# A minibinder against a bacterial RelE/StbE family toxin

The target was a bacterial type II toxin-antitoxin system mRNA interferase toxin of the RelE/StbE family.

Target sequence: MFTLVVPDQFLKTANKFFNRHPDLISQLIKIIEILINDPLHPSLQLHSLKGKFKGLSAIRLAYKYRITIIMQIEKKEITLIDIGSHNNIYR

Starting binder sequence: MTREEAREQAAELLIGIAKDSPELQKAVIEFYRNSPEETRRGYRRAGRRHRKEASEVLLKAFSQ

The predicted pose of the binder on its target:
């Protein structure tokens, strides 16, 4: 089971995002519980990012939206980094 | 034990995200009130651990 690491910058970004998308709070709750228990669960669609985002991974929040993370498997820690549209995360 | 710990961590995250937003606080409370007792228990523990960081609206809802 993984421990979440939540930087203050993520809380600020998430606050702004969910104020614009309050209907997605329930989906966030679902994916976070799955993420902590099984980050490889197929519903998360976990994948590694490339280029300037090397070292980050992304999971699906919704059809259009992803959360970027750093997964440190040996420490069993997952750091939440950013939330955004999937088209803007993968450059 | 692992699911309950996951629920507590999710609750802690939501406390932080919703801290200064009445609209997000309402969304979290609605989820909490419609959740089974096992989920609500994790949220109550998160509220107790983060009493100084959580809004009073969330703390009151989680204590009921």
């Amino acid at each position: 089971m993984f421990t979440l690491v939540v930087p203050d910058q993520f809380l600020k970004t998430a606050n702004k995002f969910f104020n614009r998308h309050p209907d997605l709070i329930s989906q966030l709750i679902k994916i976070i519980e799955i993420l902590i228990n099984d980050p490889l669960h197929p519903s998360l669609q976990l994948h590694s990012l490339k280029g300037k985002f090397k070292g980050l991974s992304a999971i699906r929040l919704a059809y259009k939206y992803r959360i970027t993370i750093i997964m440190q498997i040996e420490k069993k820690e997952i750091t939440l980094i950013d939330i955004g549209s999937h088209n803007n995360i993968y450059r | 034990m692992t699911r309950e710990e996951a629920r507590e961590q999710a609750a802690e995250l939501l406390i932080g995200i919703a801290k200064d937003s009445p609209e997000l606080q309402k969304a979290v409370i609605e989820f909490y009130r419609n959740s089974p007792e096992e989920t609500r228990r994790g949220y109550r523990r998160a509220g107790r651990r983060h009493r100084k960081e959580a809004s009073e609206v969330l703390l009151k809802a989680f204590s009921q």

Every structure and every change in binding described here was predicted by computation, and none was checked by measurement.

## The first helix and the target's hydrophobic face

In the first step, introducing A10G+I17L into the binder kept its predicted affinity about the same. Both positions lay in the binder's first helix. Ala10 had only brushed the target's Ile32 and Glu33, and glycine retained just a light contact with Ile32. Leu17 preserved isoleucine's packing on target Ala14 and its backbone hydrogen bond to Asn15, while adding packing against Asn15 and Phe18. Nearby, binder Leu24 traded target Pro22 for Asn15. The two substitutions may each have been neutral or may have cancelled out, and the starting design remained the incumbent.

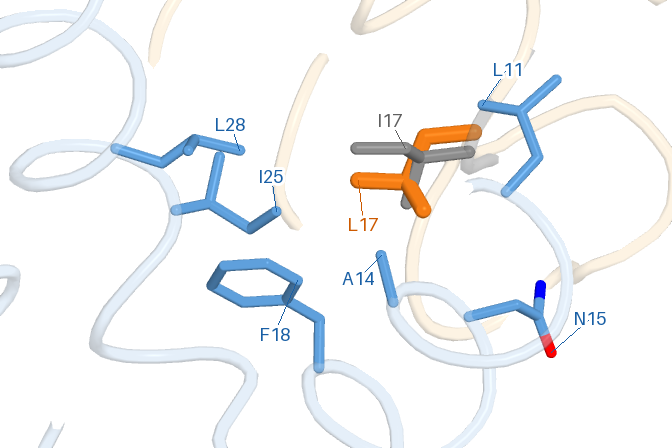
The I17L substitution, with the old side chain in gray, the new one in orange, and target residues including Ala14, Asn15 and Phe18 in blue. Only one of the repeated predictions is pictured each time, with dashes for its possible hydrogen bonds; the description keeps to bonds found in a majority of the models.

Introduced into the incumbent, R3K+L13K produced a large loss in predicted binding. Binder Arg3 had merely grazed target Asn37, whereas Leu13 had nestled among the target's Val6, Phe10, Ile32 and Leu80. The variant could not be placed reliably on the target, so there were no new contacts to inspect. The likelier cause was Lys13, since moving a charged amine out of water and into a hydrophobic pocket is costly.

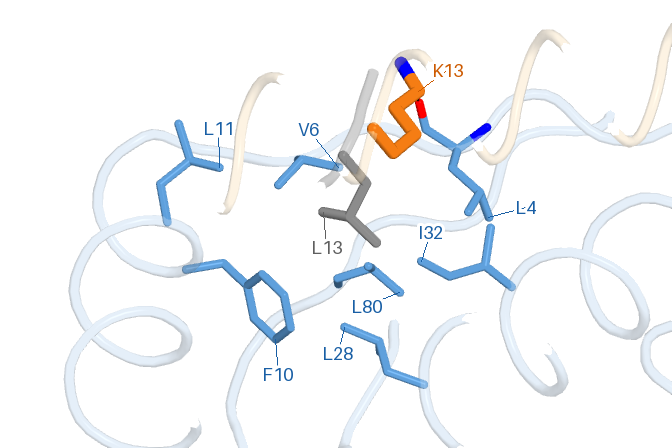
L13K among target residues including Val6, Phe10, Ile32 and Leu80.

L14Q+L24F greatly weakened modelled binding. Binder Leu14 had rested on target Ile25 and Ile29, and Leu24, in the binder's second helix, had covered target Phe18, Asn19, Pro22 and Ile25. Again no trustworthy arrangement of the complex emerged. Glutamine would have put a polar amide against two isoleucines, and phenylalanine may have been too bulky for its site, but their effects could not be separated.

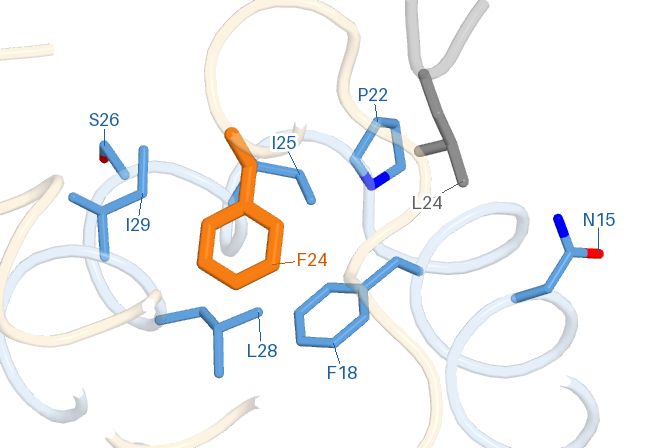
L24F, with the variant laid onto the earlier design's pose, near target Phe18, Pro22 and Ile25.

Introducing A10I+G16R into the binder raised its predicted affinity. Where alanine had hardly reached the target, Ile10 packed against its Ile29, Ile32 and Glu33. Where glycine had only skimmed target Leu11, Arg16 lay against that leucine and formed a salt bridge with target Asp8. Binder Arg7 also gained a salt bridge to target Glu33, although Leu14 lost its contact with target Ile25.

Both substitutions plausibly filled unused space, one with a branched hydrocarbon and the other with a long chain ending in a complementary charge, so neither could take sole credit. Both were carried forward in the new incumbent.

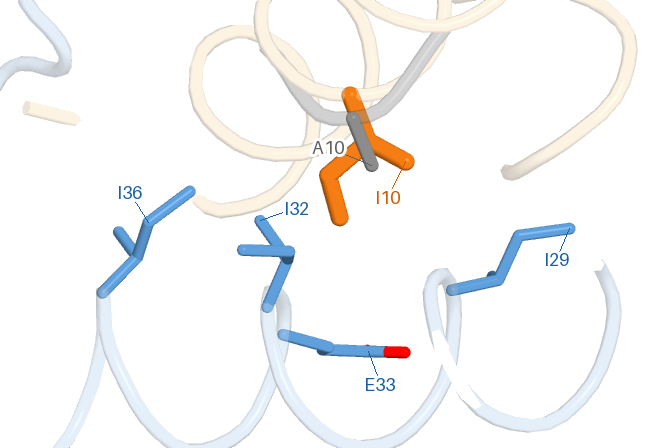
A10I beside target Ile29, Ile32, Glu33 and Ile36.

## Around the target's Ile32 and Glu33

Introduced into this incumbent, M1Y+I10F produced a large loss in computed binding. At the binder's N terminus, Tyr1 lay on target Thr3, where methionine had met the target's own Met1. Phe10 kept target Ile29 and Ile32 but left Glu33 and reached Leu4 and Leu28. Its neighbours changed too: binder Gln9 lost its hydrogen bond to the backbone of target Phe2, and Leu13 exchanged target Val6 and Leu80 for Phe10 and Leu11. The ring may have made room for itself at the expense of the seating of the helix.

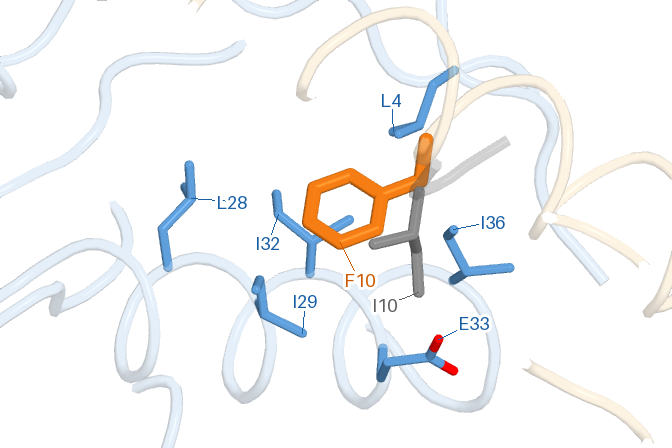
I10F with target residues including Leu4, Leu28, Ile29 and Ile32.

T2V+L13E sharply weakened predicted binding. Binder position 2 stayed peripheral, with valine making only glancing contacts to target Met1 and Asn37. In the incumbent, Leu13 had packed on target Val6, Ile32 and Leu80, and glutamate retained only Val6. Binder Gln9 gained packing on target Leu4 but again lost its bond to Phe2. Taken with the lysine variant, this suggested that the pocket disfavored a charge of either sign.

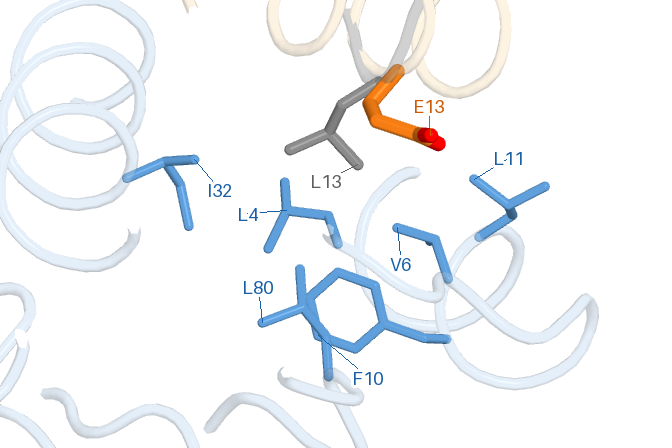
L13E with target residues including Leu4, Val6, Ile32 and Leu80.

Introducing I10K+H50N into the binder greatly lowered its expected affinity. Position 50, in a binder loop, made no steady target contact as either residue. Lys10 kept target Ile32 and formed a salt bridge with Glu33, but gave up Ile29. Meanwhile binder Arg7 lost its own bridge to Glu33, and Leu24 and Ala27 in the second helix came away from target Ile25. One ion pair had apparently just replaced another, at a cost in hydrophobic packing.

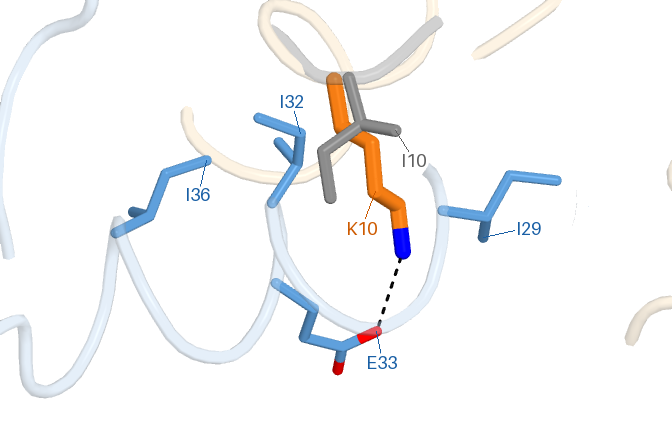
I10K facing target Ile29, Ile32, Glu33 and Ile36.

Introduced into the incumbent, L13F+L14F produced a loss in predicted binding. Phe13 kept leucine's partners and added target Phe10 and Leu28, while Phe14 extended from target Ile29 to Leu28 and Ile32. However, binder Ile10 lost target Ile29, and the salt bridge from binder Arg7 disappeared. The rings touched more of the target but probably crowded their neighbours. Their hydrophobic character may explain why the loss was smaller than in the variants with a charge at position 13.

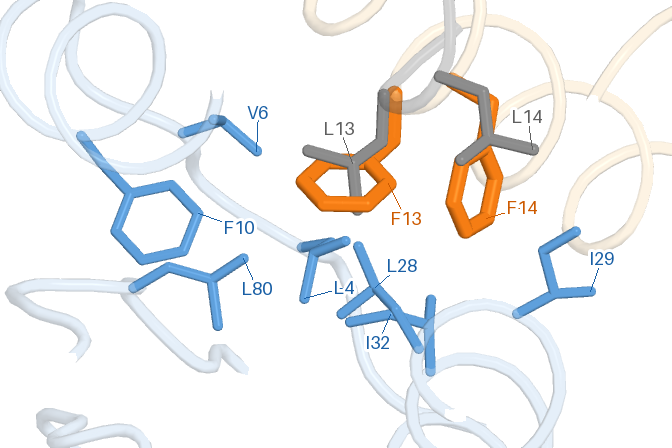
L13F+L14F among target residues including Val6, Phe10, Leu28, Ile29 and Ile32.

A6L+Y43F weakened modelled binding. Binder Ala6 had made only faint contact with target Met1 and Ile36, and leucine packed against both as well as Glu33. In the binder's third helix, Tyr43 had grazed target Ile29, whereas Phe43 made no steady contact. The contacts did not readily explain this result.

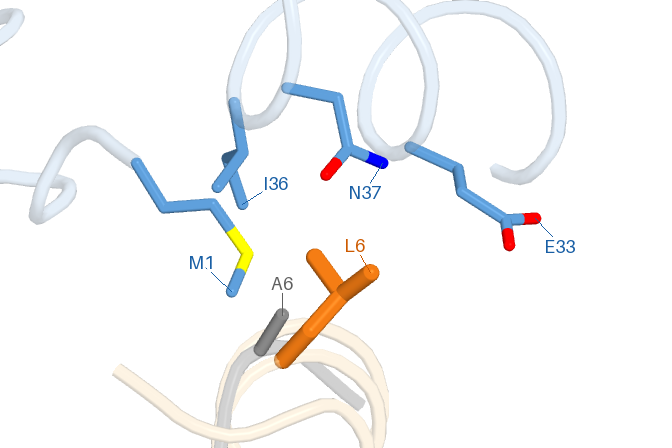
A6L next to target Met1, Glu33, Ile36 and Asn37.

## The second helix and the adjoining core

Introducing L24W+A27V into the binder lowered its predicted affinity by a wide margin. Trp24 held on to target Phe18 and Ile25 and reached Leu28, but gave up leucine's contacts with Asn19 and Pro22. Val27 sat on target Ile25, as alanine had. In the binder's first helix, Arg7 lost its salt bridge and Ile10 lost target Ile29. Extra bulk on the second helix may therefore have disturbed the fit further along the interface.

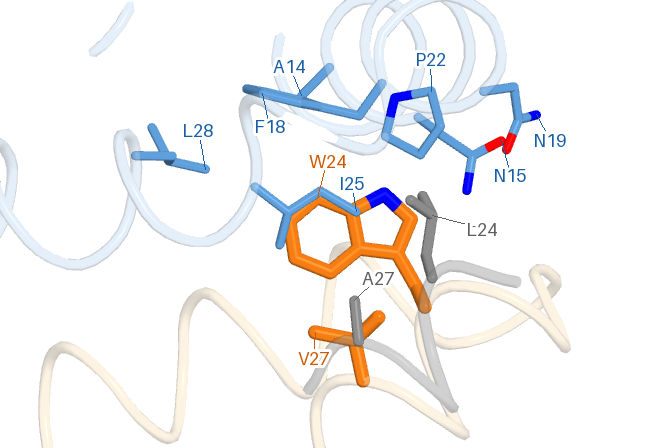
L24W+A27V with target residues including Phe18, Asn19, Pro22, Ile25 and Leu28.

Introduced into the incumbent, I10E+I17T produced a large loss in computed binding. Thr17 preserved isoleucine's packing on target Ala14 and the backbone hydrogen bond to Asn15. Glu10 packed only on target Ile32 and brought its negative charge close to Glu33, and the binder shifted on the target. Repulsion combined with lost hydrophobic contact was the simplest reading, though the smaller, more polar threonine could have contributed.

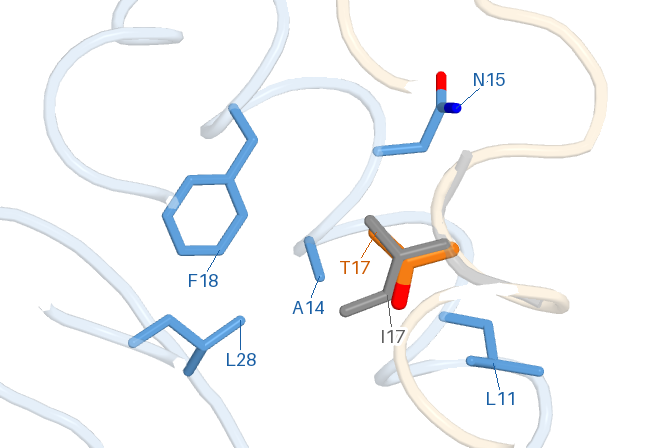
I17T near target Leu11, Ala14, Asn15, Phe18 and Leu28.

L13S+F31L severely weakened predicted binding. Binder Leu13 had occupied the pocket formed by target Val6, Ile32 and Leu80, and Phe31, in the second helix, had leaned on target Ile29. The variant had no dependable placement. Serine was probably too short and polar to fill the pocket, and removing the ring at position 31 may have added to the cost.

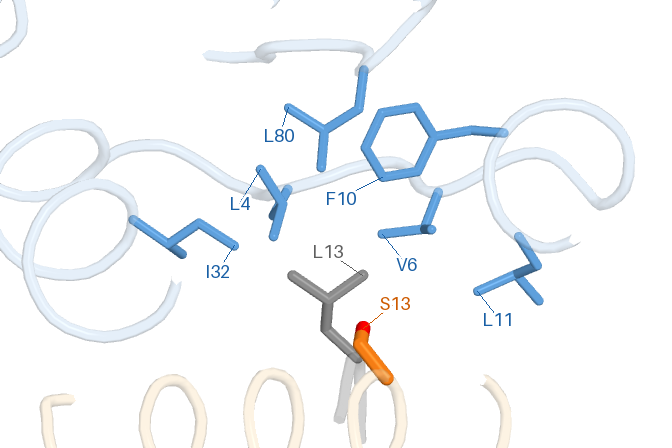
L13S shown with target residues including Val6, Phe10, Ile32 and Leu80.

Introducing L13Y+L14S into the binder greatly lowered its modelled affinity. Tyr13 kept only target Val6, losing Ile32 and Leu80, while Ser14 still touched target Ile29 with much less side chain than leucine had offered. Binder Ile17 and Phe31 picked up target Leu11 and Ser26, respectively, but Arg7 lost its salt bridge, Gln9 its bond to target Phe2, and Arg16 its packing on target Leu11. Tyrosine's size and hydroxyl both seemed ill suited to the pocket, though serine may have shared the blame.

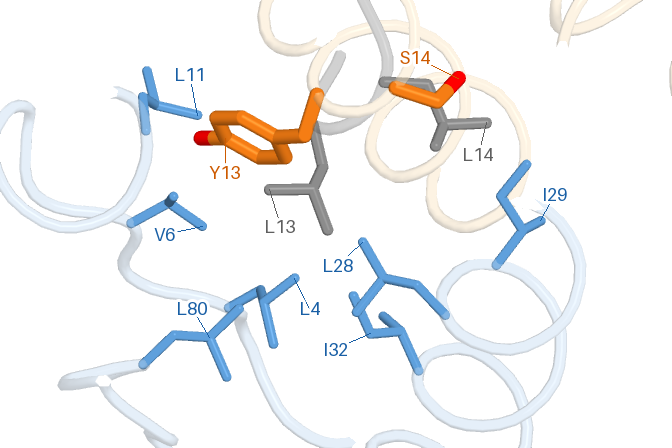
L13Y+L14S with target residues including Val6, Ile29, Ile32 and Leu80.

Introduced into the incumbent, R7P+L24D produced a gain in predicted binding. Pro7 gave up arginine's salt bridge to target Glu33 and made no steady contact of its own. Asp24 retained leucine's packing on target Phe18, Pro22 and Ile25 but not Asn19, and binder Ile17 gained a contact with target Phe18.

The contacts explained this only poorly, especially as proline usually strains a helix and aspartate is an unlikely partner for a hydrophobic patch. Perhaps the smaller residue at position 24 let the binder settle closer to target Phe18, but neither substitution was tested alone. The salt bridge from position 7 was evidently dispensable in this setting. Both substitutions joined A10I+G16R in the incumbent.

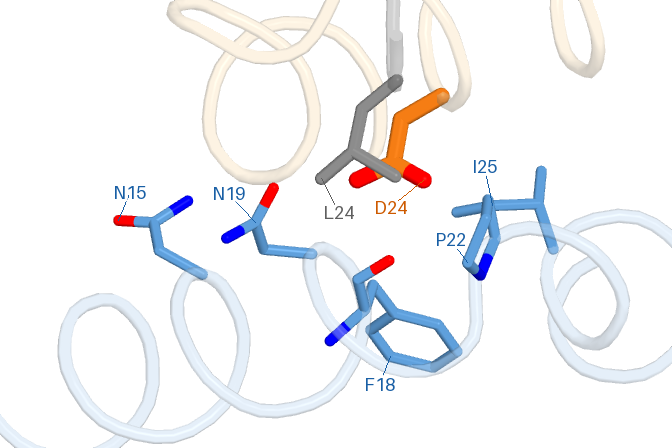
L24D beside target Asn15, Phe18, Asn19, Pro22 and Ile25.

## The first helix and the target's N-terminal strand

A6S+I10R greatly weakened computed binding. In the new incumbent, binder Ala6 had lightly touched target Met1, Ile36 and Asn37, and Ile10 had packed on target Ile32, Glu33 and Ile36. No reliable complex was obtained for the variant. Arginine could in principle have paired with Glu33, but, as with lysine, the site appeared to favor compact hydrophobic packing over an opposite charge.

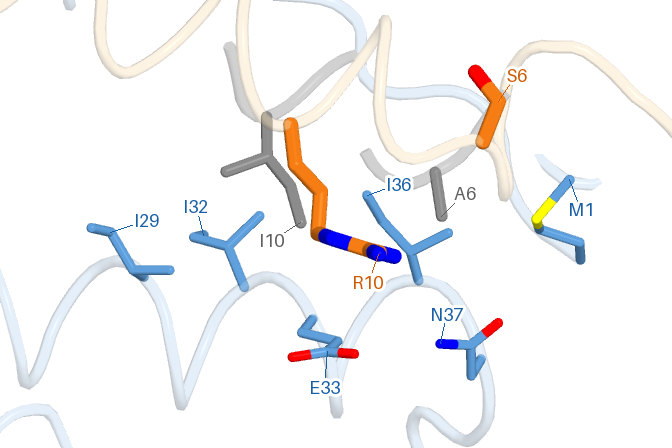
A6S+I10R, with the variant laid onto the earlier design's pose, near target Met1, Ile32, Glu33 and Ile36.

Introducing Q9D+L14Y into the binder sharply lowered its predicted affinity. Binder Gln9 had hydrogen-bonded to the backbone of target Phe2 and Leu4 while resting on Ile36, and Leu14 had covered target Ile29. The variant's position on the target was too uncertain to interpret. Aspartate is shorter than glutamine and lacks its hydrogen-bond donor, so it probably could not reproduce that backbone pairing. Tyrosine at position 14 may also have been too large.

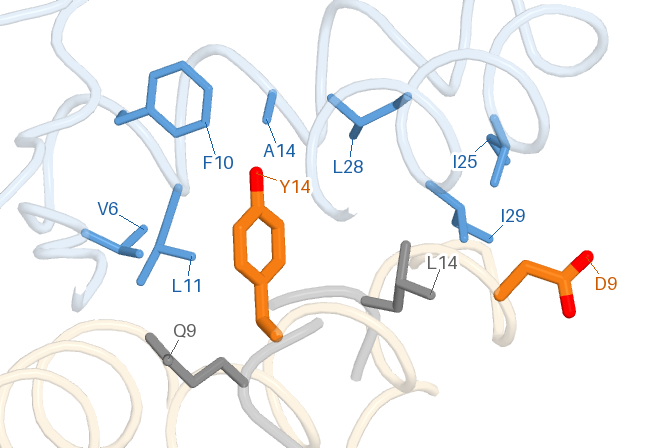
Q9D+L14Y with target residues including Val6, Phe10, Ile25 and Ile29.

Introduced into the incumbent, I10Y+A18T produced a large loss in modelled binding. Tyr10 kept target Ile32 but exchanged Glu33 and Ile36 for Leu4, and the binder adopted a different pose. Thr18 just brushed target Ile25, where alanine had made no steady contact. Phenylalanine at position 10 had also reached target Leu4, which suggested that a ring there could not be accommodated without rearranging the interface.

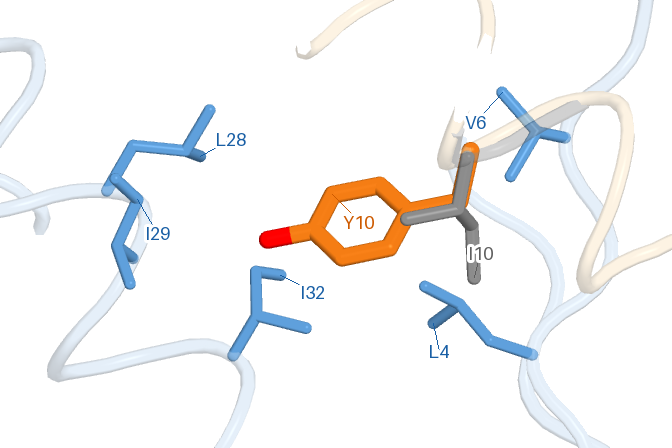
I10Y, with the old binder laid onto the new pose, near target Leu4, Val6, Leu28, Ile29 and Ile32.

## The interface as a whole

The best design carried R7P+A10I+G16R+L24D. It was predicted to bind far better than the starting design, and its interface was modelled with confidence.

Final binder sequence: MTREEAPEQIAELLIRIAKDSPEDQKAVIEFYRNSPEETRRGYRRAGRRHRKEASEVLLKAFSQ

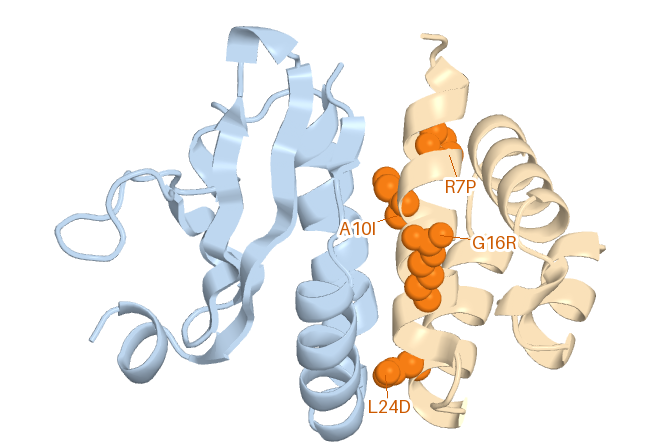
The whole final complex, with the target in pale blue, the binder in pale orange, and the side chains of R7P+A10I+G16R+L24D as orange spheres.

The predictions favored a first helix that presented medium-sized aliphatic side chains to the target: Ile10 against target Ile32, Glu33 and Ile36, Leu13 in the pocket of target Val6, Ile32 and Leu80, Leu14 on target Ile29, and Ile17 on target Ala14 and Phe18. Leucine also appeared acceptable at position 17. Polar binder residues flanked this core, with the amide of Gln9 bonding to the backbone of target Phe2 and Leu4, and the long chain of Arg16 lying on target Leu11. The earlier salt bridge to target Asp8 was not among the final contacts.

On the binder's second helix, the favored arrangement placed the small Asp24 against target Phe18, Pro22 and Ile25, supported by Glu23 on target Pro22, Ala27 on target Ile25 and Phe31 on target Ile29.

Because every step paired two substitutions, preferences at single positions remained inferences. With that caution, the predictions argued against charged or aromatic residues at binder positions 10 and 13, serine at 13, polar or aromatic replacements for Leu14, large rings at 24, and aspartate in place of Gln9. Above all, they favored a snug aliphatic core, and extra bulk or a new ion pair did not make up for disturbing it.